# Substitutions in a minibinder against an acyl-CoA dehydrogenase family protein

The target is an acyl-CoA dehydrogenase family protein from Pseudonocardiaceae, possibly a single domain of it. Its binding site is a largely nonpolar surface of helices and strands, bordered by loops. The binder has 69 residues and three helices.

Target sequence: MDFTPSEASADLAALSRRILADKVTHDPHGTGGFDAPLWTALGQAGVLDAALPSSLGGGGFGLPEQCAVLTEIGRAVAAVPYLPSITMAASALAEFGTPELVDRWVLPVLRGERVLAVALSGFTATGGRLSGRAPSVAFGAFAHGFLVAAPDEVFLVDAAAPGVSANRRASYGAGRVPG

Starting binder: MSKKEVIKDIEEIIKVLEKKAKESKGLKKLFEQYVKIFKALLKKYKSKNTDLAFIAVDHIKAIKDQVVN

Folding the sequences together gives this model.
């Protein structure tokens, strides 16, 4: 067990706090629920990749560092998808995905250029086909892709793929894995 | 959205994820990883130094509604 977790967490928190203080949008009507310029600024500063595994080029730190960033995001009331895109989706793709999926989906997220959302329920997979719906997906309206967990397998769904729709009030959209 | 409500939502998420990890044939490790994530968030929310009005509350609620529905 190797640590400098208090130093790394403090440094990452301080960097995140400085960017948030300078860049966060304080008008809730002005962002529509996603602060894209802030997301880009965090990516450009190295905040989004710092706590991820070294296999993604990150610092190799873990959950304490990610929790430090999440705390600063919450303190600033920042509308950015760190929990779904970094903590949940990027880390899962780093561990279980192919290099092609990481290059296509994770690296743009770490640069603050794209959003991934996660759906953990409401979908089934039969013969490689994914169907279902998840009406309460954090940042789903802004996501470029969805990491979708069926009971025994996971899919990465391009939001622009045929058969994928923005769900409003329980309308059904069938997802298909394009890659 | 009170501190108690967020803690309860995280606890419910953890229970569902633990059940999914137990029942899944192919995704046990993924769900266990997510259990670790939400347990770390729970510990943070129980800390006296956390301003809970602002930590990702809407994201926690959305995830809870998704996994418990």
């Amino acid at each position: 067990m190797d640590f400098t977790p208090s130093e790394a967490s403090a440094d990452l928190a301080a960097l995140s706090r400085r960017i948030l203080a300078d860049k966060v949008t304080h008008d809730p009507h002005g962002t529509g629920g996603f602060d894209a310029p802030l997301w880009t600024a965090l990516g450009q500063a190295g905040v989004l990749d710092a706590a991820l595994p070294s296999s993604l080029g990150g610092g190799g730190f873990g959950l304490p560092e990610q929790c430090a960033v999440l705390t600063e995001i919450g303190r600033a009331v920042a509308a950015v998808p760190y929990l779904p895109s970094i903590t949940m989706a990027a880390s899962a793709l780093a561990e279980f995905g192919t290099p092609e999926l990481v290059d296509r989906w994770v690296l743009p997220v770490l640069r603050g250029e794209r959003v991934l959302a996660v759906a953990l329920s409401g979908f089934t997979a039969t013969g490689g086909r994914l169907s279902g719906r998840a009406p309460s997906v954090a940042f789903g309206a802004f996501a470029h892709g969805f990491l979708v967990a069926a009971p025994d397998e996971v899919f990465l769904v391009d939001a622009a793929a045929p058969g994928v729709s923005a769900n409003r009030r329980a309308s059904y959209g069938a997802g298909r894995v394009p890659g | 959205m009170s501190k108690k409500e967020v803690i309860k939502d995280i606890e419910e998420i953890i229970k569902v994820l633990e059940k999914k990890a137990k029942e899944s044939k192919g995704l046990k490790k993924l769900f266990e990883q997510y259990v670790k994530i939400f347990k770390a968030l729970l510990k943070k929310y129980k800390s006296k130094n956390t301003d809970l009005a602002f930590i990702a509350v809407d994201h926690i609620k959305a995830i809870k509604d998704q996994v418990v529905n």

Nothing here is measured in a laboratory: the structures are predicted, and every outcome is computed. Each mutant is made from the baseline, the best design up to that point, and compared with it.

## His59 to Glu and Gln66 to Asn

This double mutant in the binder's third helix scores above the starting design and becomes the baseline. His59 packs against target Phe139, whereas Glu reaches both Ala138 and Phe139. Gln66 hydrogen-bonds to the target backbone at Val118, Leu120 and Ser136 and rests on Ala119; the shorter Asn bonds to the backbone at Leu120 and Ser121. Binder Ala56 also gains contact with target Leu83. The shorter amide may fit this loop more comfortably, but neither substitution can be credited alone.

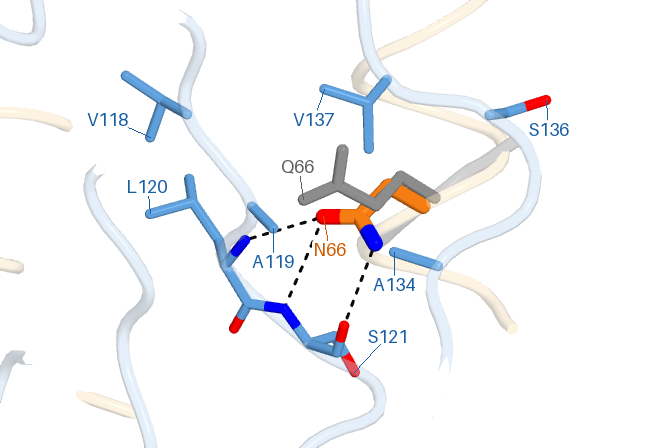
Binder Gln66 to Asn, with the old side chain gray, the new one orange, and target residues including Val118, Leu120, Ser121 and Ser136 blue. Each close-up shows one of several predicted models, with close polar atoms joined by dashes; the discussion ignores those that don't recur across predictions.

## Ile37 to Tyr

With Tyr in place of Ile37 in the second helix, the mutant scores below the baseline. Tyr keeps the packing against target Leu63 and Thr87 and extends to Ser91, while binder Gln33 loses its hydrogen bond to that serine. The large ring probably crowds a space better suited to a compact aliphatic group.

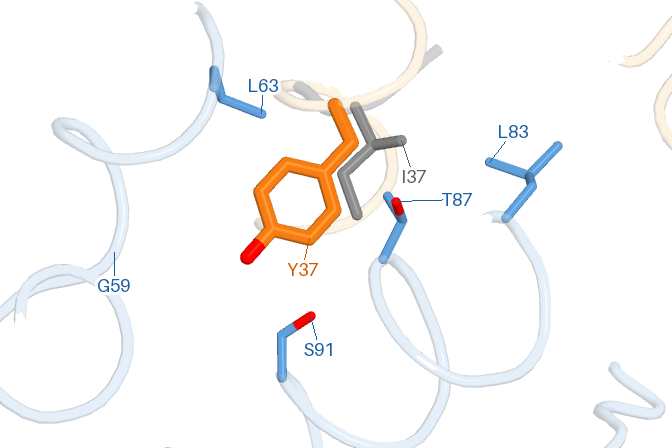
Ile37 to Tyr beside target Leu63, Thr87 and Ser91.

## Phe38 to Tyr and Leu41 to Asn

Together, these second-helix substitutions score far below the baseline. Phe38 packs on target Met88, but Tyr shifts to Leu83. Leu41 rests on Leu83, whereas Asn only grazes Cys67 and Leu70. Binder Gln33 loses its bond to target Ser91, and binder Ile55 loses target Leu70 and Thr71. Both substitutions bring polar groups into a nonpolar patch, a likely cause, though their shares are unknown.

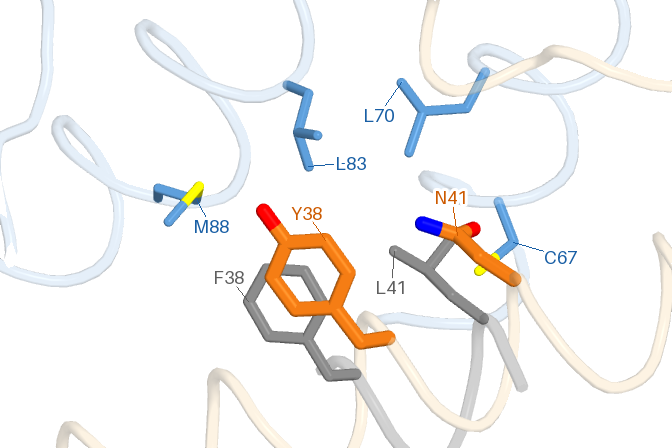
Phe38 to Tyr and Leu41 to Asn with target Cys67, Leu70, Leu83 and Met88.

## Lys25 to Asn and Asn66 to Thr

The mutant carrying this pair scores below the baseline. In the loop after the first helix, residue 25 keeps its backbone hydrogen bond to target Asp152. Thr66 touches target Val137 and bonds to Ser121 through its own backbone, giving up the bonds that Asn makes to the Leu120 and Ser121 backbone. Binder Leu27 also loses target Ala149. Removal of the amide at 66 is the more plausible cause, but it is not tested alone.

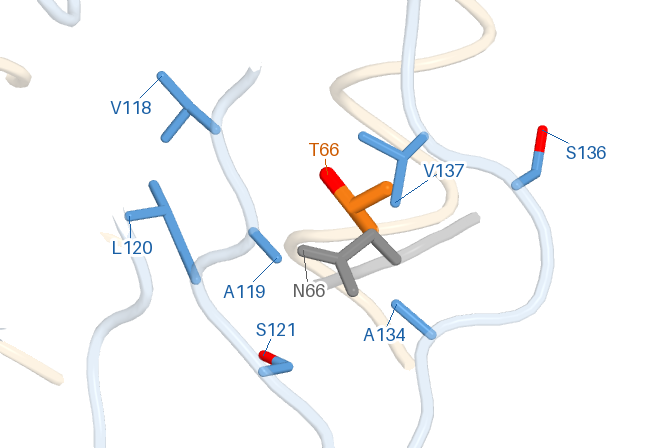
Asn66 to Thr near target Leu120, Ser121 and Val137.

## Lys44 to Arg

Replacing Lys44 with Arg in the second helix leaves the score about level, so Lys stays. Lys only brushes target Thr71, while Arg hydrogen-bonds to it and packs against Cys67. These added contacts bring no evident benefit, perhaps because an exposed hydrogen bond merely replaces one to water.

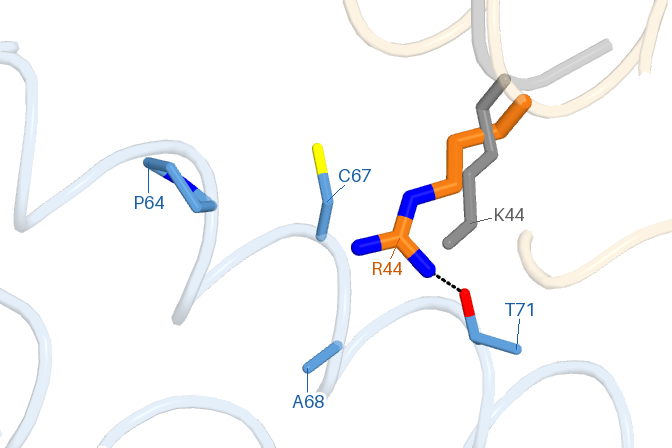
Lys44 to Arg beside target Cys67 and Thr71.

## Glu59 to Trp

Trp at binder position 59 scores below the baseline's Glu. It keeps contact with target Phe139 but loses Ala138. Binder Ile55 also leaves target Leu70 and Thr71, and binder Ala56 leaves target Leu83. The bulky indole appears to disturb the neighboring packing.

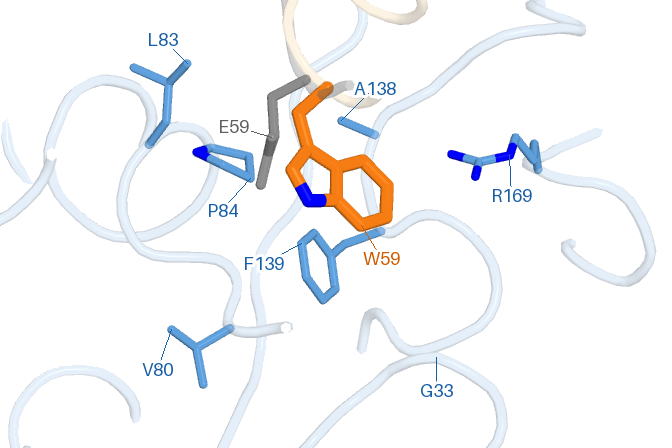
Glu59 to Trp near target Leu83, Ala138 and Phe139.

## Lys25 to Ile and Asn69 to Asp

This pair scores about the same as the baseline and is not kept. Ile25 preserves the bond to target Asp152, which needs only the binder's backbone, and binder Gly26 adds another. At the binder's C-terminus, Asn69 lightly touches target Ser121, and Asp has no stable contact. Neither side chain seems to contribute much.

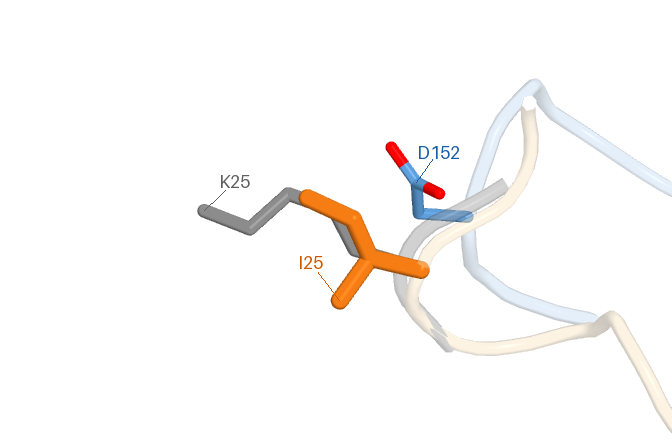
Lys25 to Ile beside target Asp152.

## Leu17 to Pro and Lys44 to Ser

These two substitutions yield a score below the baseline. Leu17, in the first helix, has marginal contact with target Leu120, and Pro has no lasting contact. Ser44 trades a faint touch on target Thr71 for packing on Cys67. Binder Lys20 loses its hydrogen bond to the target's Leu120 backbone, and binder Leu27 loses target Ala149. Proline lacks the backbone NH that a helix needs and may displace Lys20, although Ser44 could also contribute.

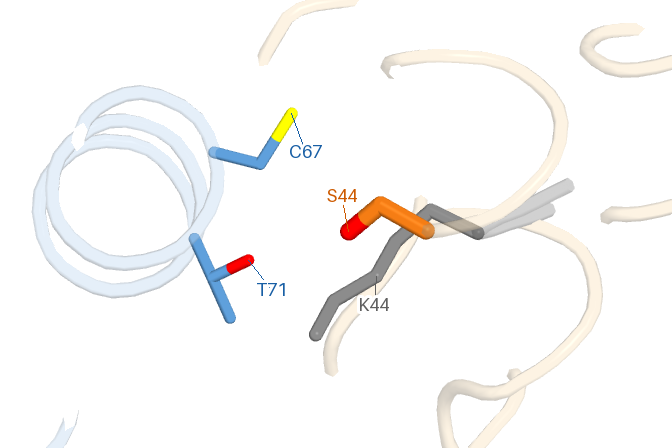
Lys44 to Ser beside target Cys67 and Thr71.

## Ile63 to Met

Changing Ile63 to Met in the third helix gives a mutant that scores above the baseline and replaces it. In the baseline, Ile packs against target Met88; Met spans both Met88 and Leu120. Binder Ile37 gains target Met88 and binder Asn66 packs on target Ser121, while binder Val67 loses target Leu120. The longer, flexible side chain probably fills this hydrophobic space better than branched Ile.

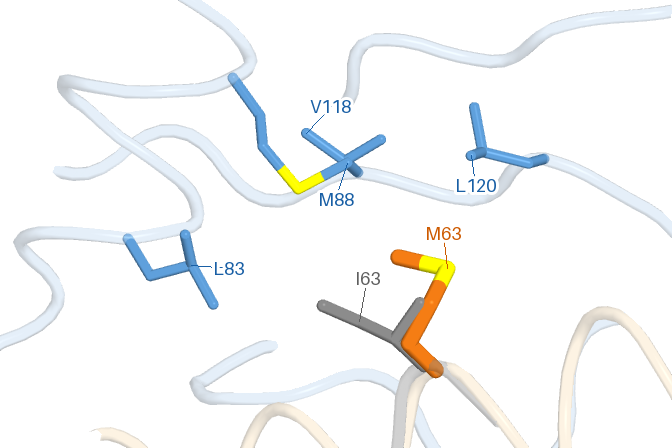
Ile63 to Met among target Leu83, Met88, Val118 and Leu120.

## Gln33 to His

His at position 33 of the second helix scores on a par with the baseline, and Gln remains. His preserves the hydrogen bond to target Ser91 and adds packing on Ser91, Ala92 and Phe96. However, binder Ile37 loses target Met88 and binder Leu41 loses target Leu83, so gains and losses may cancel.

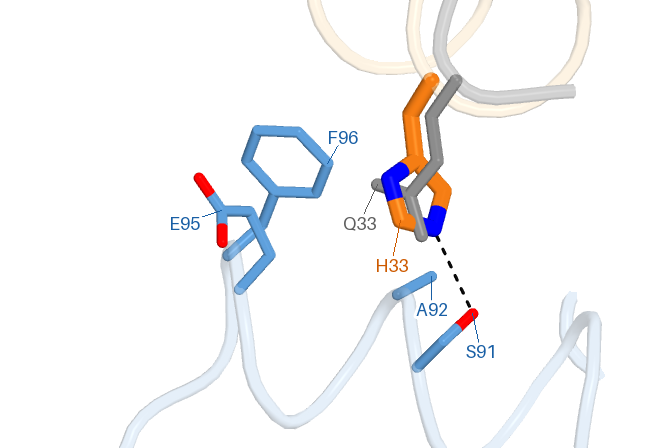
Gln33 to His with target Ser91, Ala92 and Phe96.

## Ala40 to Gln

The score barely moves when Ala40 in the second helix becomes Gln, and the substitution is dropped. Both residues pack on target Leu63, and Gln also reaches Cys67. The position evidently has room for a longer, polar side chain without rewarding it.

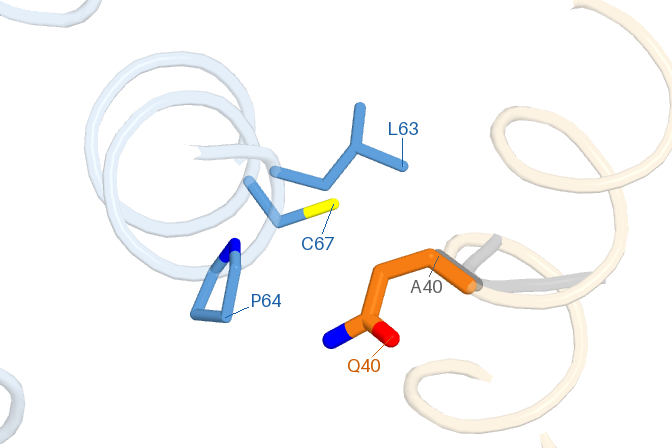
Ala40 to Gln beside target Leu63 and Cys67.

## Leu52 to Ala and Phe54 to Ser

This mutant, altered in the loop before the third helix, roughly matches the baseline and is set aside. Neither Leu nor Ala at 52 holds a contact with the target. Phe54 skims target Gly74, whereas Ser hydrogen-bonds to its backbone. Neither large side chain appears necessary in this baseline.

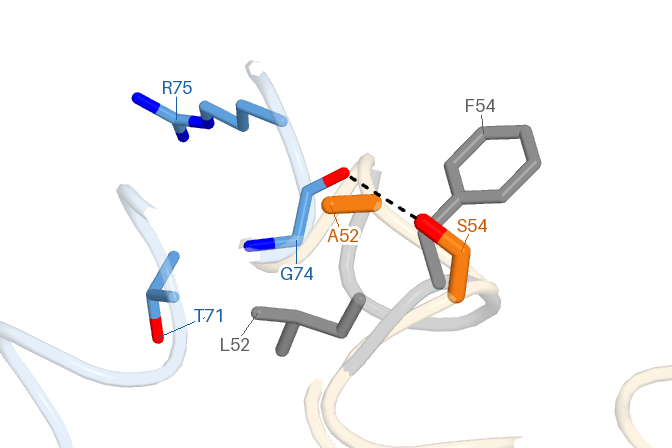
Leu52 to Ala and Phe54 to Ser with target Thr71, Gly74 and Arg75.

## Ser24 to Asn and Ile55 to Leu

With these two loop substitutions, the score falls far below the baseline. Ser24 hydrogen-bonds to target Asp152 and the Pro151 backbone; Asn makes neither bond and only grazes that loop. Ile55 packs on target Leu70 and Thr71, but Leu keeps only Leu70. Binder Lys20, Lys25 and Phe31 also lose their respective contacts with target Leu120, Asp152 and Ala149. Losses cluster around position 24, suggesting that its small hydroxyl anchors the region, though the two effects are not separated.

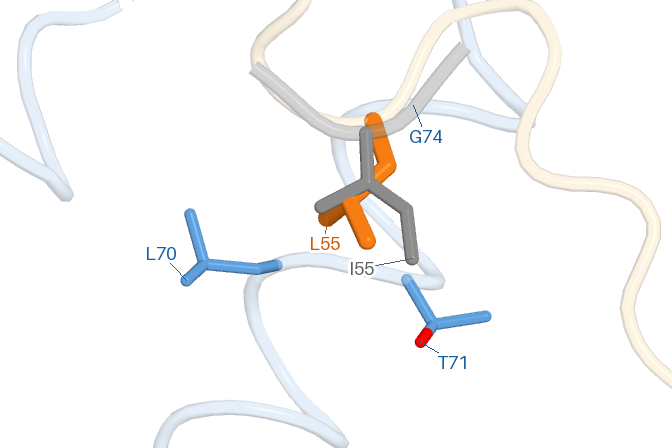
Ile55 to Leu near target Leu70, Thr71 and Gly74.

## Phe54 to His and Asp58 to Tyr

The combination scores close to the baseline and is not carried forward. His54, like Phe, hardly meets target Gly74. Asp58 in the third helix has no stable partner, while Tyr reaches target Gly173. That contact lies outside the main site and seems to add little.

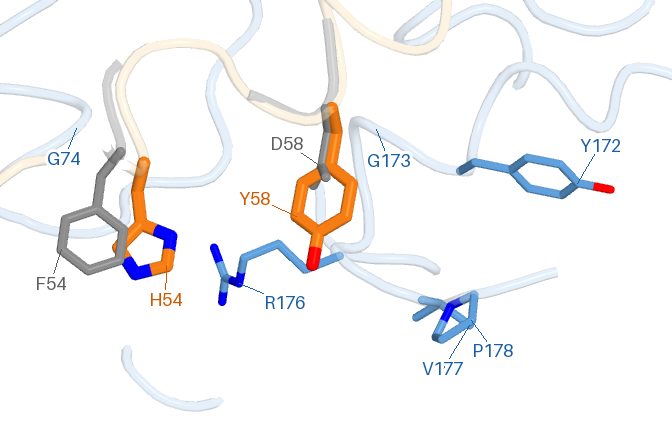
Phe54 to His and Asp58 to Tyr with target Gly74, Tyr172 and Gly173.

## Lys25 to Leu

Leu at binder position 25 makes no appreciable difference to the score, so Lys is retained. The backbone bond to target Asp152 persists, and Leu also packs against that residue. The positive charge of Lys appears dispensable despite its acidic neighbor.

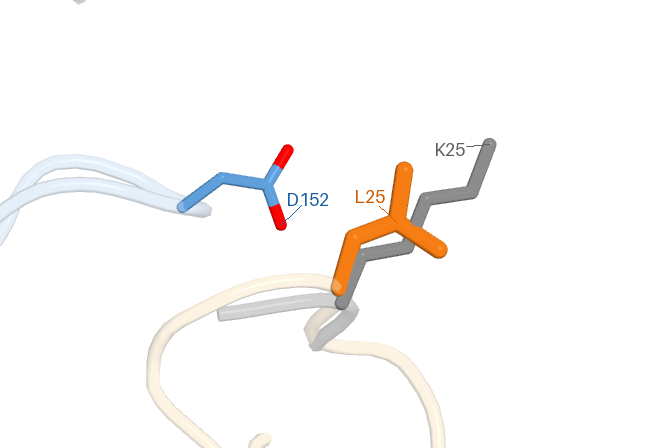
Lys25 to Leu beside target Asp152.

## Phe54 to Met

The Met54 mutant scores much like the baseline, which stands. Met, like Phe, makes only glancing contact with target Gly74. Exchanging one weakly engaged hydrophobic group for another apparently matters little.

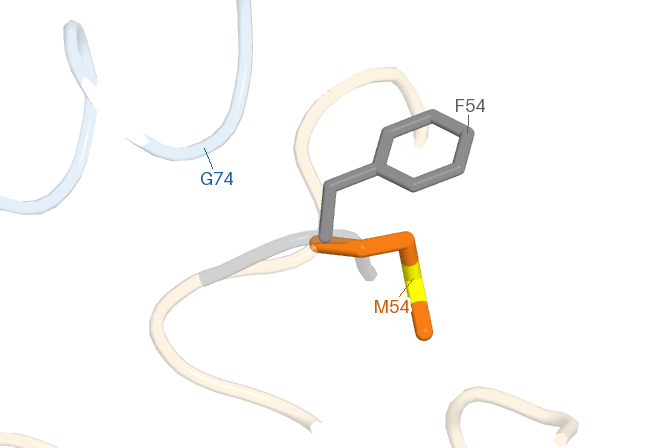
Phe54 to Met near target Gly74.

## Lys44 to Leu and Lys48 to Leu

Replacing both lysines with Leu produces a score above the baseline, and both substitutions are carried forward. Leu44 packs on target Cys67, as Lys does in this baseline. Residue 48, in the following loop, has no persistent target contact either way. Elsewhere, binder Phe54 gains target Thr71 and Arg75 and binder Val67 regains target Leu120, while binder Ile37 loses target Met88. The substituted residues' own contacts do not explain the gain; removing two charges may help the nearby loop settle.

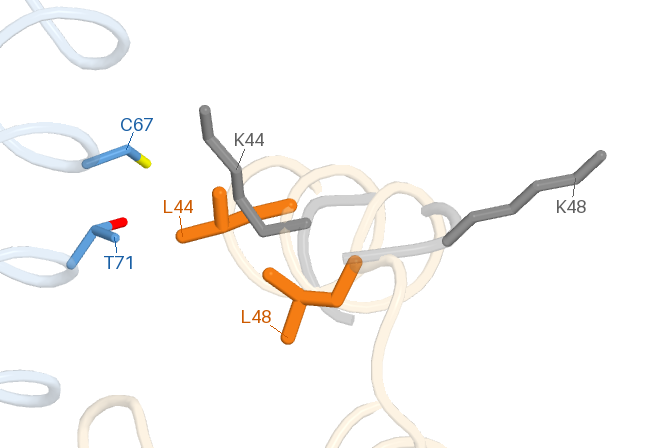
Lys44 to Leu and Lys48 to Leu with target Cys67 and Thr71.

## Lys25 to His

With His replacing Lys25, the score is essentially unchanged, and the baseline holds. His loses the packing that Lys now makes on target Asp152 but keeps the backbone hydrogen bond. Again, the main chain seems to be what counts here.

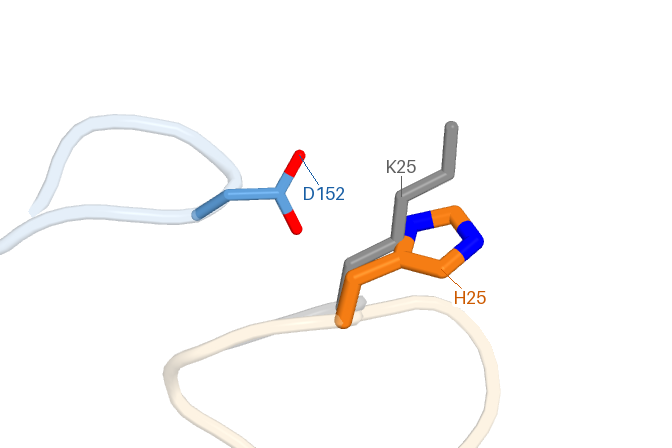
Lys25 to His beside target Asp152.

## The final design

The best design carries Lys44 to Leu, Lys48 to Leu, His59 to Glu, Ile63 to Met and Gln66 to Asn. It scores far above the start, and its interface is predicted with confidence.

Final binder: MSKKEVIKDIEEIIKVLEKKAKESKGLKKLFEQYVKIFKALLKLYKSLNTDLAFIAVDEIKAMKDNVVN

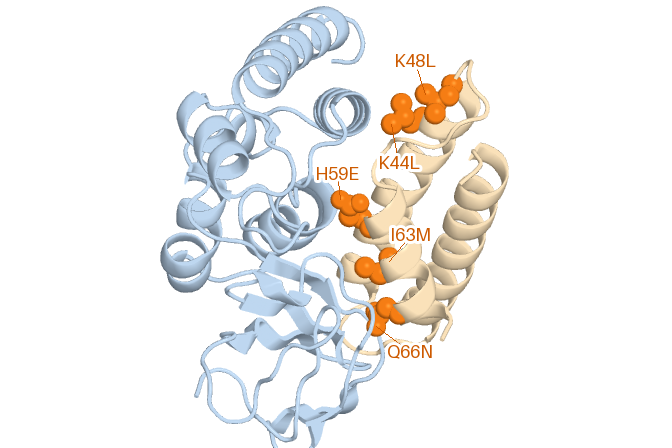
The final complex, with the target pale blue, the binder pale orange and side chains that differ from the start as orange spheres.

## What the target wants from a binder

The predictions favor a closely fitted hydrophobic center. Binder Tyr34, Phe38 and Met63 cover target Met88, with Tyr34 and Met63 also reaching Leu120. Binder Ile37 lies on target Leu63 and Thr87, Leu41 on Leu83, and Ile55 on Leu70 and Thr71. Flexible Met at 63 is the only substitution that scores higher on its own. Binder Leu27, Leu30 and Phe31 extend the packing across target Phe96, Ala149 and Val154, although they are not varied.

Around this center, the models favor polar groups of the right length: binder Ser24 at target Pro151 and Asp152, Asn66 at the Leu120 and Ser121 backbone, and Gln or His at 33 facing Ser91. Binder Lys20 also bonds to the target's Leu120 backbone. The evidence for Ser24 and Asn66 comes from paired substitutions, as does that for Glu59, Leu44 and Leu48.

The predictions disfavor Tyr at binder position 37 and Trp at 59. Paired mutants also argue against added polarity at 38 and 41, proline in the first helix, Thr at 66, and Asn24 together with Leu55. Binder positions 25, 40, 52, 54, 58 and 69 appear tolerant, and extra contacts at these margins bring little predicted benefit.